Designing an antibody Fv against a putative polysaccharide deacetylase

The starting design is an antibody Fv that sits across helices and an adjoining loop of a putative polysaccharide deacetylase family protein from Desulfovibrionaceae. All structures here are computer models, and the binding outcomes are predicted from them, not measured.

Target sequence: MENGTTTYEGWIYGIGEWQYSKISKLLKSAFPDVSYEYLDDNTGTVWISGPSPMFEEDEDNLLATFDLVADQIIESGKGVLLSKKWDNHGSVELKSYEFGSKTWTQKDFQLGA

Starting design: VH: QVQLVQSGAEVKKPGASVKVSCKASGYGTEYFYMHWVRQAPGQGLEYMGWIHPKSGVTNYAQKFQGRVTMTRDTSISTVYMEVRRLRSDDTAVYYCATRRFHRFVWGQGTLVTVSS VL: DIVMTQSPSSLSASVGDRVTITCRASQNVGSKLHWYQHEPGKAPKLLIYAASKLAGGVTSRFSGSGSGTDFTLTISTLQPEDFATYYCLQTKPPIYTFGGGTKVDIK

Folding the sequences together gives this model.
């Protein structure tokens, strides 16, 4: 398929089991592979990977989903999601989304540029 | 599961205002735009604008700019849409809606009848 | 605001017919154009998103094509459940716009 498909890969630490139970259905609707690794003190890490065709041409929902997830991150939590999208010339557009408690930021990756 | 419940039907005279409420239930609804759409009798769907419930930020379609105000009360998960200076051609069913992953969840609609 | 011109506004067709509906945007919307089936009193049902991608749970009789300003919804073999009103929706920020709708009636 020559339509660019955006894929995501990453993790977000600092999400409690209760918070994950509330958001897991939304995350699994947004991303094909989502898993949760319990750690200590009722907190853990969410792992995300794979293509997300349902966010194609729907950036508002992607960013709203990120806001919702960030609000669940404990104060010491952090995460990163990397997105990769092929353009029609064979190039790859890379972005990082860095998460913290109640916040996230976006940065473009520029390799060799 | 997201559900949207709207206030009841209203009958208004030209020149009056109407304020329709939309109560959302379901986890995380305040993070997503609440859209307002109307449908006049025998007409198509007409997009009016959106409000972001968590922040209160709004955007209105040009046709409604200056006559429509959207507000919210996050403590009761409710948004409001007010149309001022009503005209007979504002008679319509007004819907609040969320749109997630391109799919709509729609309120039951509020009939506003404007008659002289 | 982006104006969406949808045609035809109505059509009559028989079960088994191929139906084509078009939308034209007043500006380039890329692939931010989606197609919905609408029955009065219900939420619009997603058929096609991002111009050409078939929504999950939707029969492959529906297809979409186009990009930029000119878009087409096709129903390859009309079925009794397909008699409804169809809308295109453009979602280029900040304001959405519906097409005027196409009512598909039984002949």
């Amino acid at each position: 398929m020559e339509n660019g498909t955006t894929t995501y890969e990453g993790w977000i630490y600092g999400i409690g089991e209760w918070q994950y139970s509330k958001i897991s259905k939304l995350l699994k609707s947004a991303f094909p592979d989502v898993s949760y690794e319990y750690l200590d003190d009722n907190t853990g890490t969410v792992w995300i990977s794979g293509p997300s065709p349902m966010f194609e041409e729907d950036e508002d929902n992607l960013l709203a989903t990120f806001d919702l997830v960030a609000d669940q991150i404990i104060e010491s939590g952090k995460g990163v999601l990397l997105s990769k999208k092929w353009d029609n010339h064979g190039s790859v557009e890379l972005k990082s989304y860095e998460f913290g408690s109640k916040t996230w930021t976006q940065k473009d990756f520029q390799l060799g540029a | 599961q997201v559900q949207l419940v709207q206030s009841g039907a209203e009958v208004k005279k030209p020149g009056a205002s109407v304020k329709v409420s939309c109560k959302a239930s379901g986890y995380g609804t305040e993070y997503f735009y609440m859209h307002w759409v109307r449908q006049a009798p025998g007409q198509g769907l007409e997009y009016m604008g959106w409000i972001h419930p968590k922040s209160g930020v709004t955007n209105y379609a040009q046709k409604f700019q200056g006559r429509v105000t959207m507000t919210r009360d996050t403590s009761i998960s409710t948004v409001y849409m007010e149309v001022r200076r009503l005209r007979s051609d504002d008679t319509a069913v007004y819907y609040c809606a969320t749109r997630r992953f391109h799919r709509f969840v729609w309120g039951q609609g509020t009939l506003v009848t404007v008659s002289s | 605001d982006i104006v969406m011109t949808q045609s035809p506004s109505s059509l009559s067709a028989s079960v088994g017919d191929r139906v084509t509906i078009t939308c034209r945007a007043s500006q380039n919307v890329g692939s931010k154009l989606h197609w919905y089936q609408h029955e009065p009193g219900k939420a619009p049902k997603l058929l096609i998103y991002a111009a050409s991608k078939l929504a999950g749970g939707v029969t492959s009789r529906f297809s979409g094509s186009g990009s930029g300003t000119d878009f087409t919804l096709t129903i390859s073999t009309l079925q009794p459940e397909d008699f409804a009103t169809y809308y295109c929706l453009q979602t280029k920020p900040p304001i959405y716009t519906f097409g005027g709708g196409t009512k598909v009636d039984i002949k």

Numbering is sequential along each chain. Heavy-chain Tyr27, Tyr31 and Phe32 in CDR-H1 lie against the target's helices. In CDR-H3, heavy-chain Phe101 rests on a largely nonpolar patch, while Arg99 and His102 meet target Asp58. The light chain gathers around target Glu57.

1. What happens with heavy-chain Gly28Leu, Tyr31Gln and Phe101Asp together? Predicted affinity decreases sharply from the start, and the mutant has no reliable pose. Originally, Tyr31 lies against target Asp67, Leu68 and Asp71, and Phe101 covers target Leu26, Ala30 and Met54. Removing both rings and bringing a charge to that nonpolar patch could be costly, though no single substitution can be blamed.

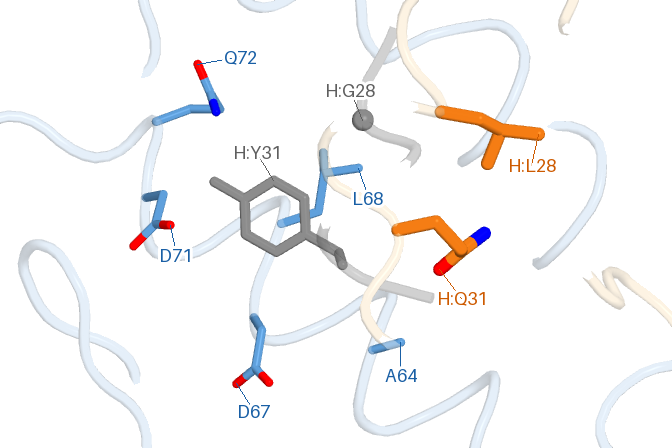
Heavy-chain Tyr31Gln and Gly28Leu are overlaid on the earlier pose near target Leu68 and Asp71, with old side chains gray, new ones orange and target residues blue. Each close-up shows one of several predicted models, with close polar atoms joined by dashes; the text follows the consensus of the predictions, so the two can differ.

2. How do heavy-chain Tyr31Ile and Phe32Trp fare? The mutant greatly underperforms the start in silico and cannot be placed confidently. Isoleucine cannot reproduce the tyrosine's hydrogen bond to target Asp71, and tryptophan may be too bulky where Phe32 meets target Asn61 and Ala64.

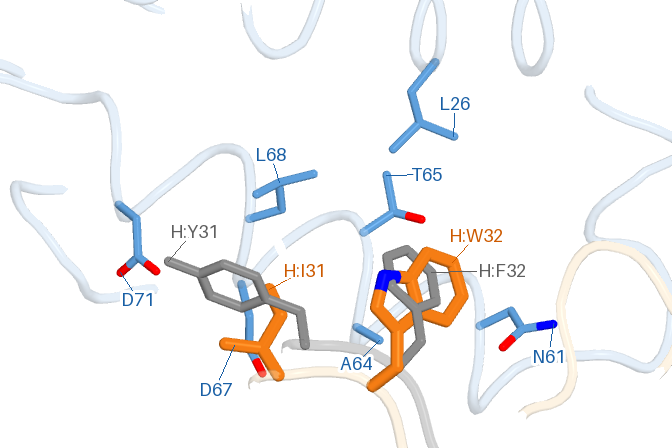
Heavy-chain Tyr31Ile and Phe32Trp appear beside target Asn61, Ala64 and Asp71.

3. What does heavy-chain Arg100Asn do? It is predicted to weaken binding severely. Arg100 only grazes target Asn61 and the mutant's pose is uncertain, so contacts do not explain the loss. A positive charge may help near this acidic surface.

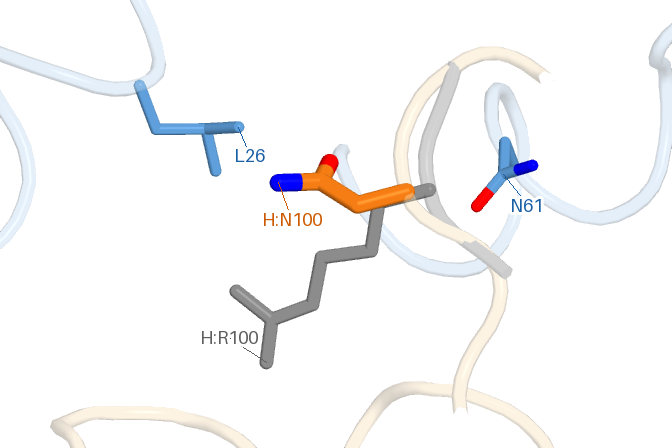
Heavy-chain Arg100Asn is shown with target Leu26 and Asn61.

4. What about heavy-chain Phe101Met with light-chain Lys32Glu and Lys53Pro? Predicted affinity falls steeply, with no dependable pose. Lys32 originally forms a salt bridge with target Glu57, which glutamate would probably repel. Losing the Phe101 ring, or putting proline where Lys53 brushes target Glu56, may add to the cost.

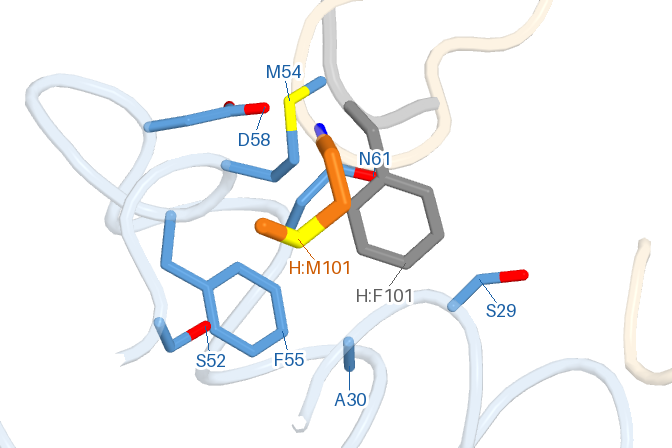
Heavy-chain Phe101Met is overlaid on the earlier pose near target Ala30, Met54 and Phe55.

5. How does heavy-chain Phe32Val compare with the start? It underperforms by a wide margin in silico, and its placement is unresolved. Valine is still nonpolar but shorter and branched, suggesting that the ring's reach toward target Asn61 and Ala64 matters.

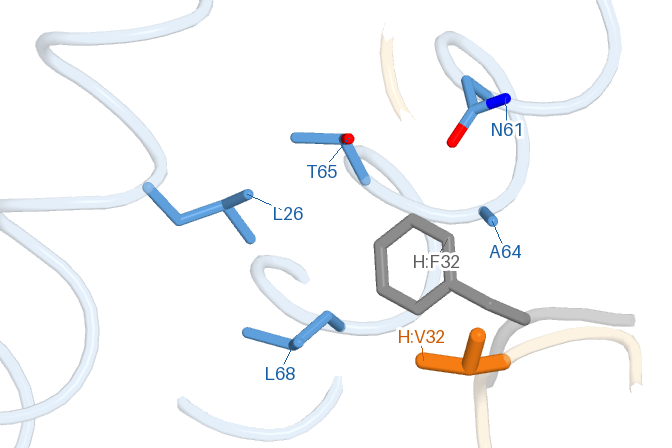
Heavy-chain Phe32Val is overlaid on the earlier pose beside target Leu26, Asn61 and Ala64.

6. What follows from heavy-chain Tyr27Met and Gly28Leu with light-chain Tyr49Ser? They are predicted to weaken binding greatly, leaving no trustworthy pose. Tyr27 originally touches target Lys22, Ile23 and Leu68 and hydrogen-bonds to Gln72, while Tyr49 leans on target Met54. Lost packing may be responsible, or leucine may strain the loop where it replaces a flexible glycine.

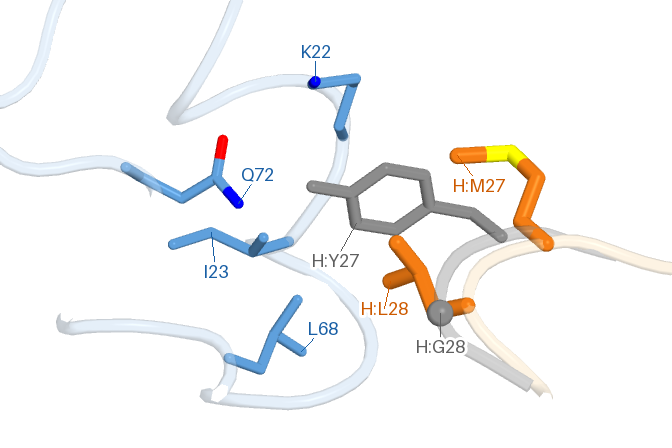
Heavy-chain Tyr27Met and Gly28Leu appear with target Lys22, Ile23, Leu68 and Gln72.

7. What is the effect of heavy-chain Tyr31Phe? Predicted affinity decreases, and the pose becomes uncertain. Only the hydroxyl is removed, which suggests that its hydrogen bond to target Asp71 contributes beyond the ring's packing.

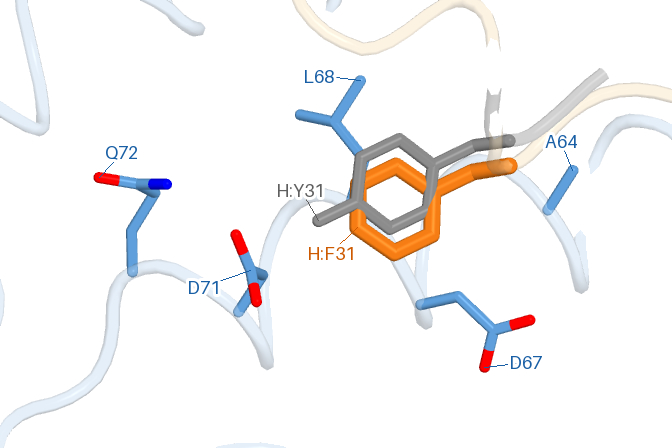
Heavy-chain Tyr31Phe is shown beside target Asp67, Leu68 and Asp71.

8. How do heavy-chain Tyr31Met and light-chain Tyr49Asn perform? The mutant underperforms markedly in silico, without a settled pose. Rings that rested on target Leu68 and Met54 are both gone, and methionine is a poor hydrogen-bond partner for target Asp71. Either substitution could account for the drop.

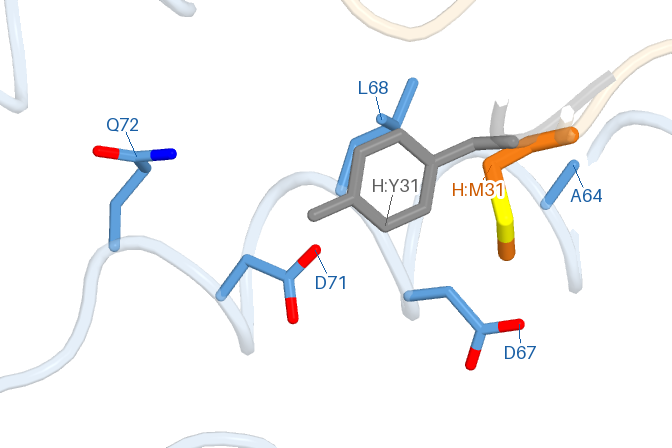
Heavy-chain Tyr31Met appears with target Asp67, Leu68 and Asp71.

9. What comes of light-chain Ser31Thr and Tyr96Pro? Predicted affinity is about unchanged, so neither is kept. Thr31 hydrogen-bonds to target Glu57, which serine simply touched, while Pro96 gives up a faint contact with target Asp60. CDR-H3 also gains some packing, yet these additions bring no clear net benefit.

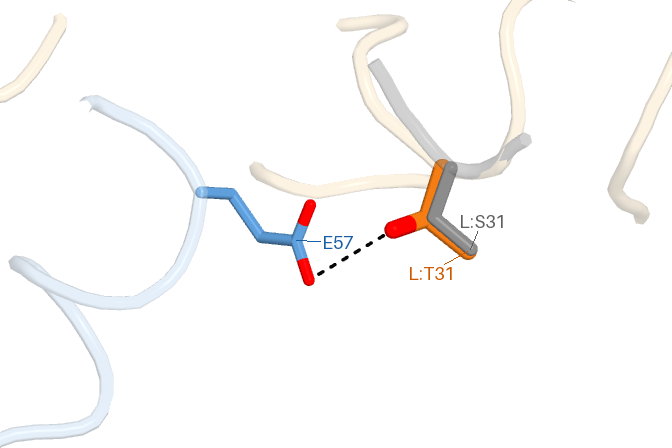
Light-chain Ser31Thr is shown with target Glu57.

10. What do heavy-chain Tyr27Arg and Phe101Val do? The mutant roughly matches the start in silico and is not carried forward. Its pose differs: Arg27 lies against target Phe55, and Val101, away from the nonpolar patch, makes a backbone hydrogen bond to target Asp60. The tie therefore says little about whether valine suits the original site.

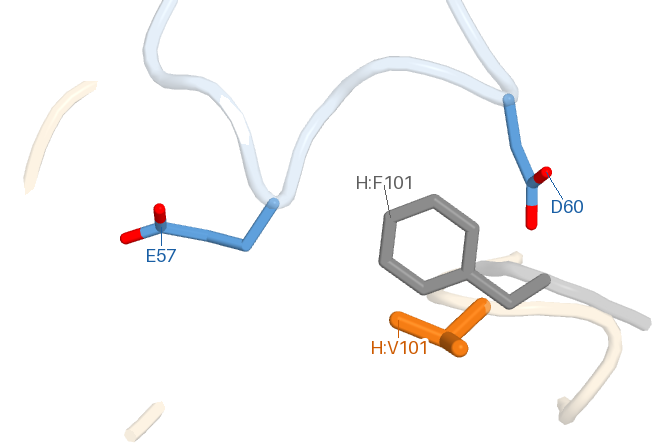
Heavy-chain Phe101Val appears near target Glu57 and Asp60, with the old binder overlaid on the new pose.

11. What about heavy-chain Arg100Tyr and His102Lys? Binding is predicted to weaken substantially, and no clear pose emerges. Arg100 has little contact to lose, but His102 hydrogen-bonds to the backbone of target Met54 and Glu56 and rests against Asp58. A flexible lysine probably cannot copy that geometry, although losing the arginine was also costly in mutant 3.

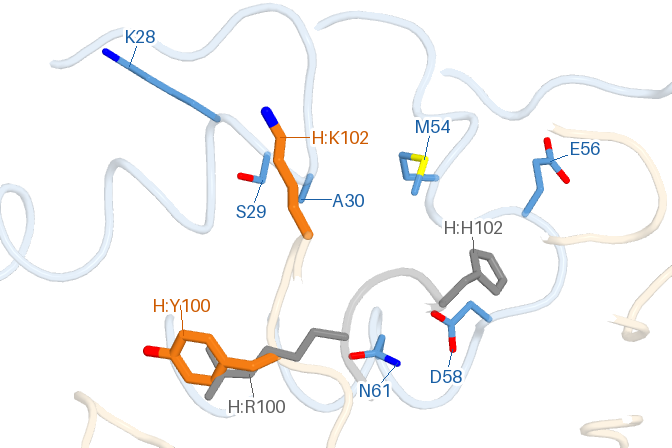
Heavy-chain His102Lys and Arg100Tyr are overlaid on the earlier pose near target Met54, Glu56, Asp58 and Asn61.

12. How do light-chain Gly30Asn, Lys32Leu and Tyr49Arg fare? This mutant outperforms the start in silico and becomes the best design so far. Leu32 keeps contact with target Glu57 but loses the salt bridge. Arg49 trades packing against target Met54 for its own bridge to Glu57, and light-chain Lys53 adds another, while Asn30 makes no lasting contact. The new charge pairing plausibly outweighs some lost heavy-chain contacts, but the substitutions are not tested separately.

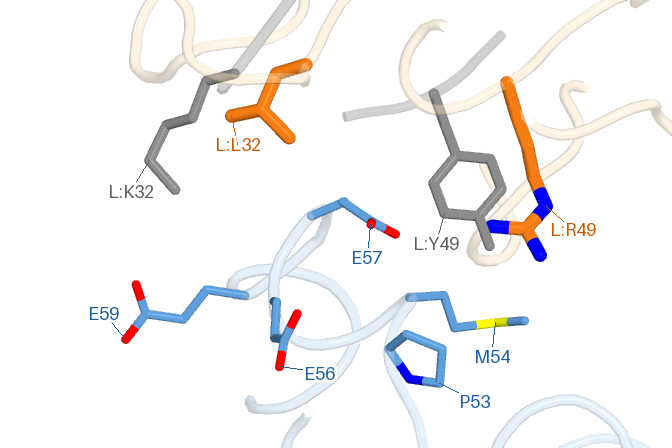
Light-chain Lys32Leu and Tyr49Arg appear with target Met54, Glu56 and Glu57.

13. What happens when light-chain Pro93Val is added? Predicted affinity increases greatly, making this the best design so far. Neither residue touches the target steadily, so contacts do not explain the gain. Replacing the rigid proline might let CDR-L3 settle differently.

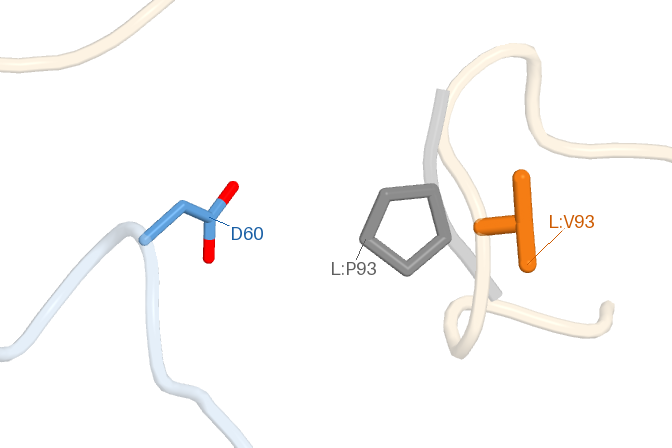
Light-chain Pro93Val is shown with target Asp60.

14. What is the effect of heavy-chain Arg99Lys with light-chain Leu32Lys? The pair is predicted to weaken binding and is dropped. In the best design so far, Arg99 bridges target Asp58 and Asp60, whereas Lys99 here reaches only Asp58. Lys32 loses the leucine's contact with target Glu56 and touches Glu57 without a salt bridge. Heavy-chain Phe101 also loses its backbone hydrogen bond to target Asn61. Any of these losses could contribute.

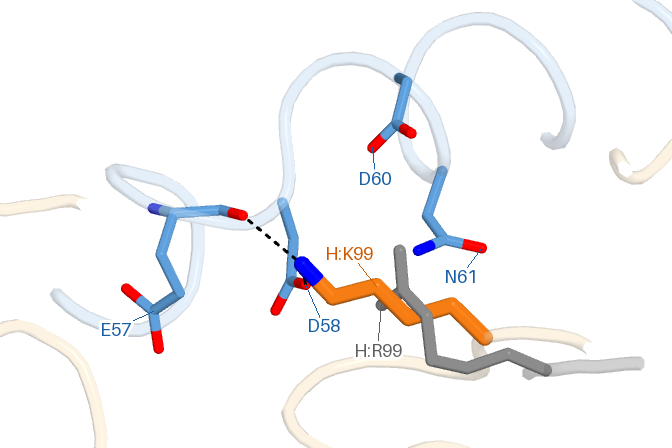
Heavy-chain Arg99Lys appears beside target Asp58, Asp60 and Asn61.

15. How do heavy-chain Tyr33Phe and Arg99Lys perform with light-chain Asn30Gly? The mutant heavily underperforms the best design so far in silico, and its pose is unreliable. Tyr33 only skims target Asp60, and Asn30 has no stable contact. Disturbed salt bridges at heavy-chain position 99 or altered loop shapes are possible causes, but the contacts cannot decide between them.

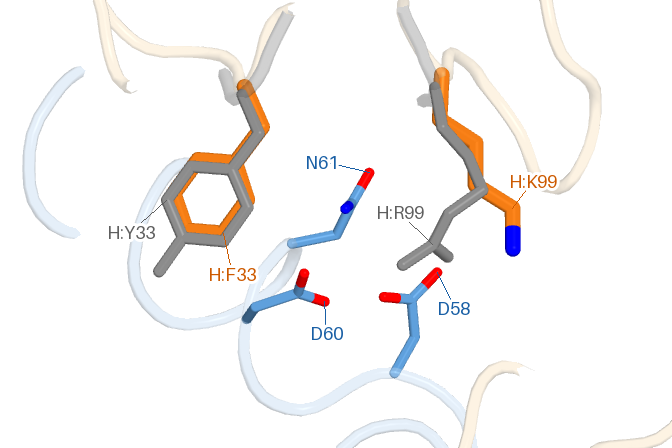
Heavy-chain Arg99Lys and Tyr33Phe are overlaid on the earlier pose near target Asp58 and Asp60.

16. What does heavy-chain Tyr31His do? Predicted affinity decreases sharply. Histidine still lies against target Asp67 and Leu68 but loses both the packing and the hydrogen bond with Asp71. Together with mutant 7, this suggests that the site needs a ring with a hydrogen-bond donor at tyrosine's reach.

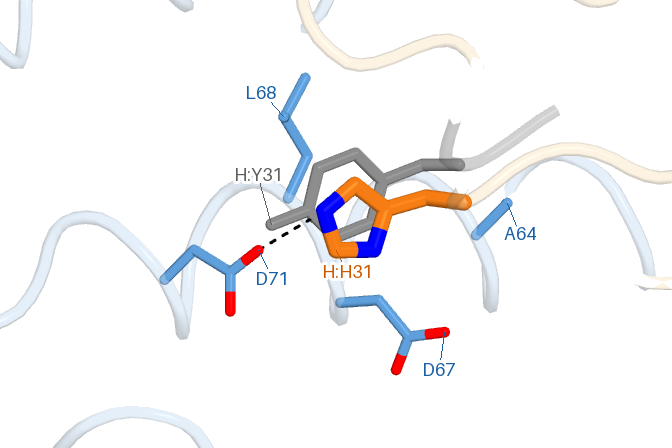
Heavy-chain Tyr31His is shown with target Asp67, Leu68 and Asp71.

17. What follows from heavy-chain Tyr31Arg and Phe32Tyr? They are predicted to weaken binding greatly, with no convincing pose. Arginine complements target Asp67 and Asp71 in charge but may not replace the ring's fit. The added hydroxyl of Tyr32 may also crowd the site where phenylalanine meets target Leu26, Asn61 and Ala64.

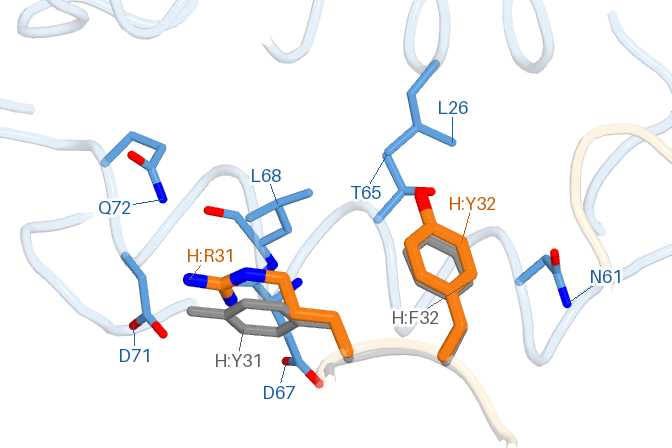
Heavy-chain Tyr31Arg and Phe32Tyr are overlaid on the earlier pose near target Leu26, Asn61, Asp67 and Asp71.

18. What comes of heavy-chain Tyr27Leu and Arg99Lys? Predicted affinity increases over the best design so far, and both are kept. Leu27 rests on target Leu68, giving up the tyrosine's contacts with target Trp18, Lys22, Ile23 and Gln72. Lys99 retains the bridges to target Asp58 and Asp60 and adds a hydrogen bond to Asn61. Heavy-chain Tyr31 gains contact with target Ala64, while heavy-chain Lys54 loses its bridge to target Asp71. Since Lys99 also appears in two underperforming mutants, its value may depend on the accompanying substitutions.

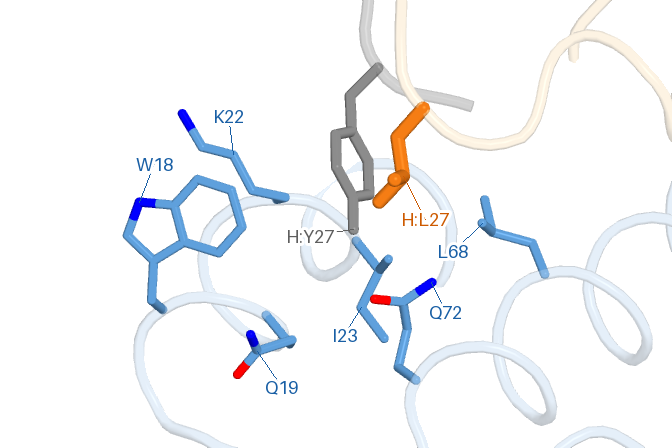
Heavy-chain Tyr27Leu appears with target Lys22, Ile23, Leu68 and Gln72.

Mutant 18 is the best overall and far outperforms the start in silico, with a confidently modelled interface. It carries heavy-chain Tyr27Leu and Arg99Lys, and light-chain Gly30Asn, Lys32Leu, Tyr49Arg and Pro93Val.

Final design: VH: QVQLVQSGAEVKKPGASVKVSCKASGLGTEYFYMHWVRQAPGQGLEYMGWIHPKSGVTNYAQKFQGRVTMTRDTSISTVYMEVRRLRSDDTAVYYCATKRFHRFVWGQGTLVTVSS VL: DIVMTQSPSSLSASVGDRVTITCRASQNVNSLLHWYQHEPGKAPKLLIRAASKLAGGVTSRFSGSGSGTDFTLTISTLQPEDFATYYCLQTKVPIYTFGGGTKVDIK

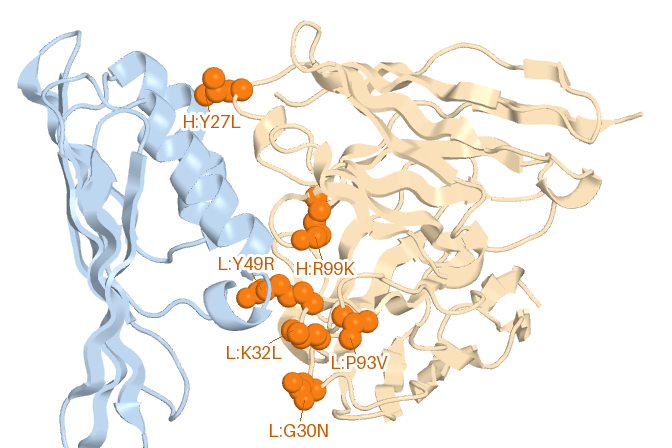
The whole final complex shows the target in pale blue and the binder in pale orange, with side chains that differ from the start as orange spheres.

What does this target want from a binder? The predictions favor aromatic packing beside well-placed positive charge. Heavy-chain Tyr31 supplies a ring for target Leu68 and a hydroxyl for target Asp71, heavy-chain Phe32 fits against target Asn61 and Ala64, and heavy-chain Phe101 covers target Leu26, Ala30 and Met54. Leucine can serve at heavy-chain position 27.

Along the acidic stretch, the models favor heavy-chain Lys99 or Arg99 reaching target Asp58 and Asp60, heavy-chain His102 bonding to the target backbone, and light-chain Arg49 and Lys53 pairing with target Glu57. They also prefer heavy-chain Arg100 and light-chain Val93, despite little or no direct contact. They argue against replacing heavy-chain Tyr31 or shrinking heavy-chain Phe32 and, less certainly because the substitutions came in groups, against leucine at heavy-chain position 28 or acidic side chains at heavy-chain position 101 and light-chain position 32.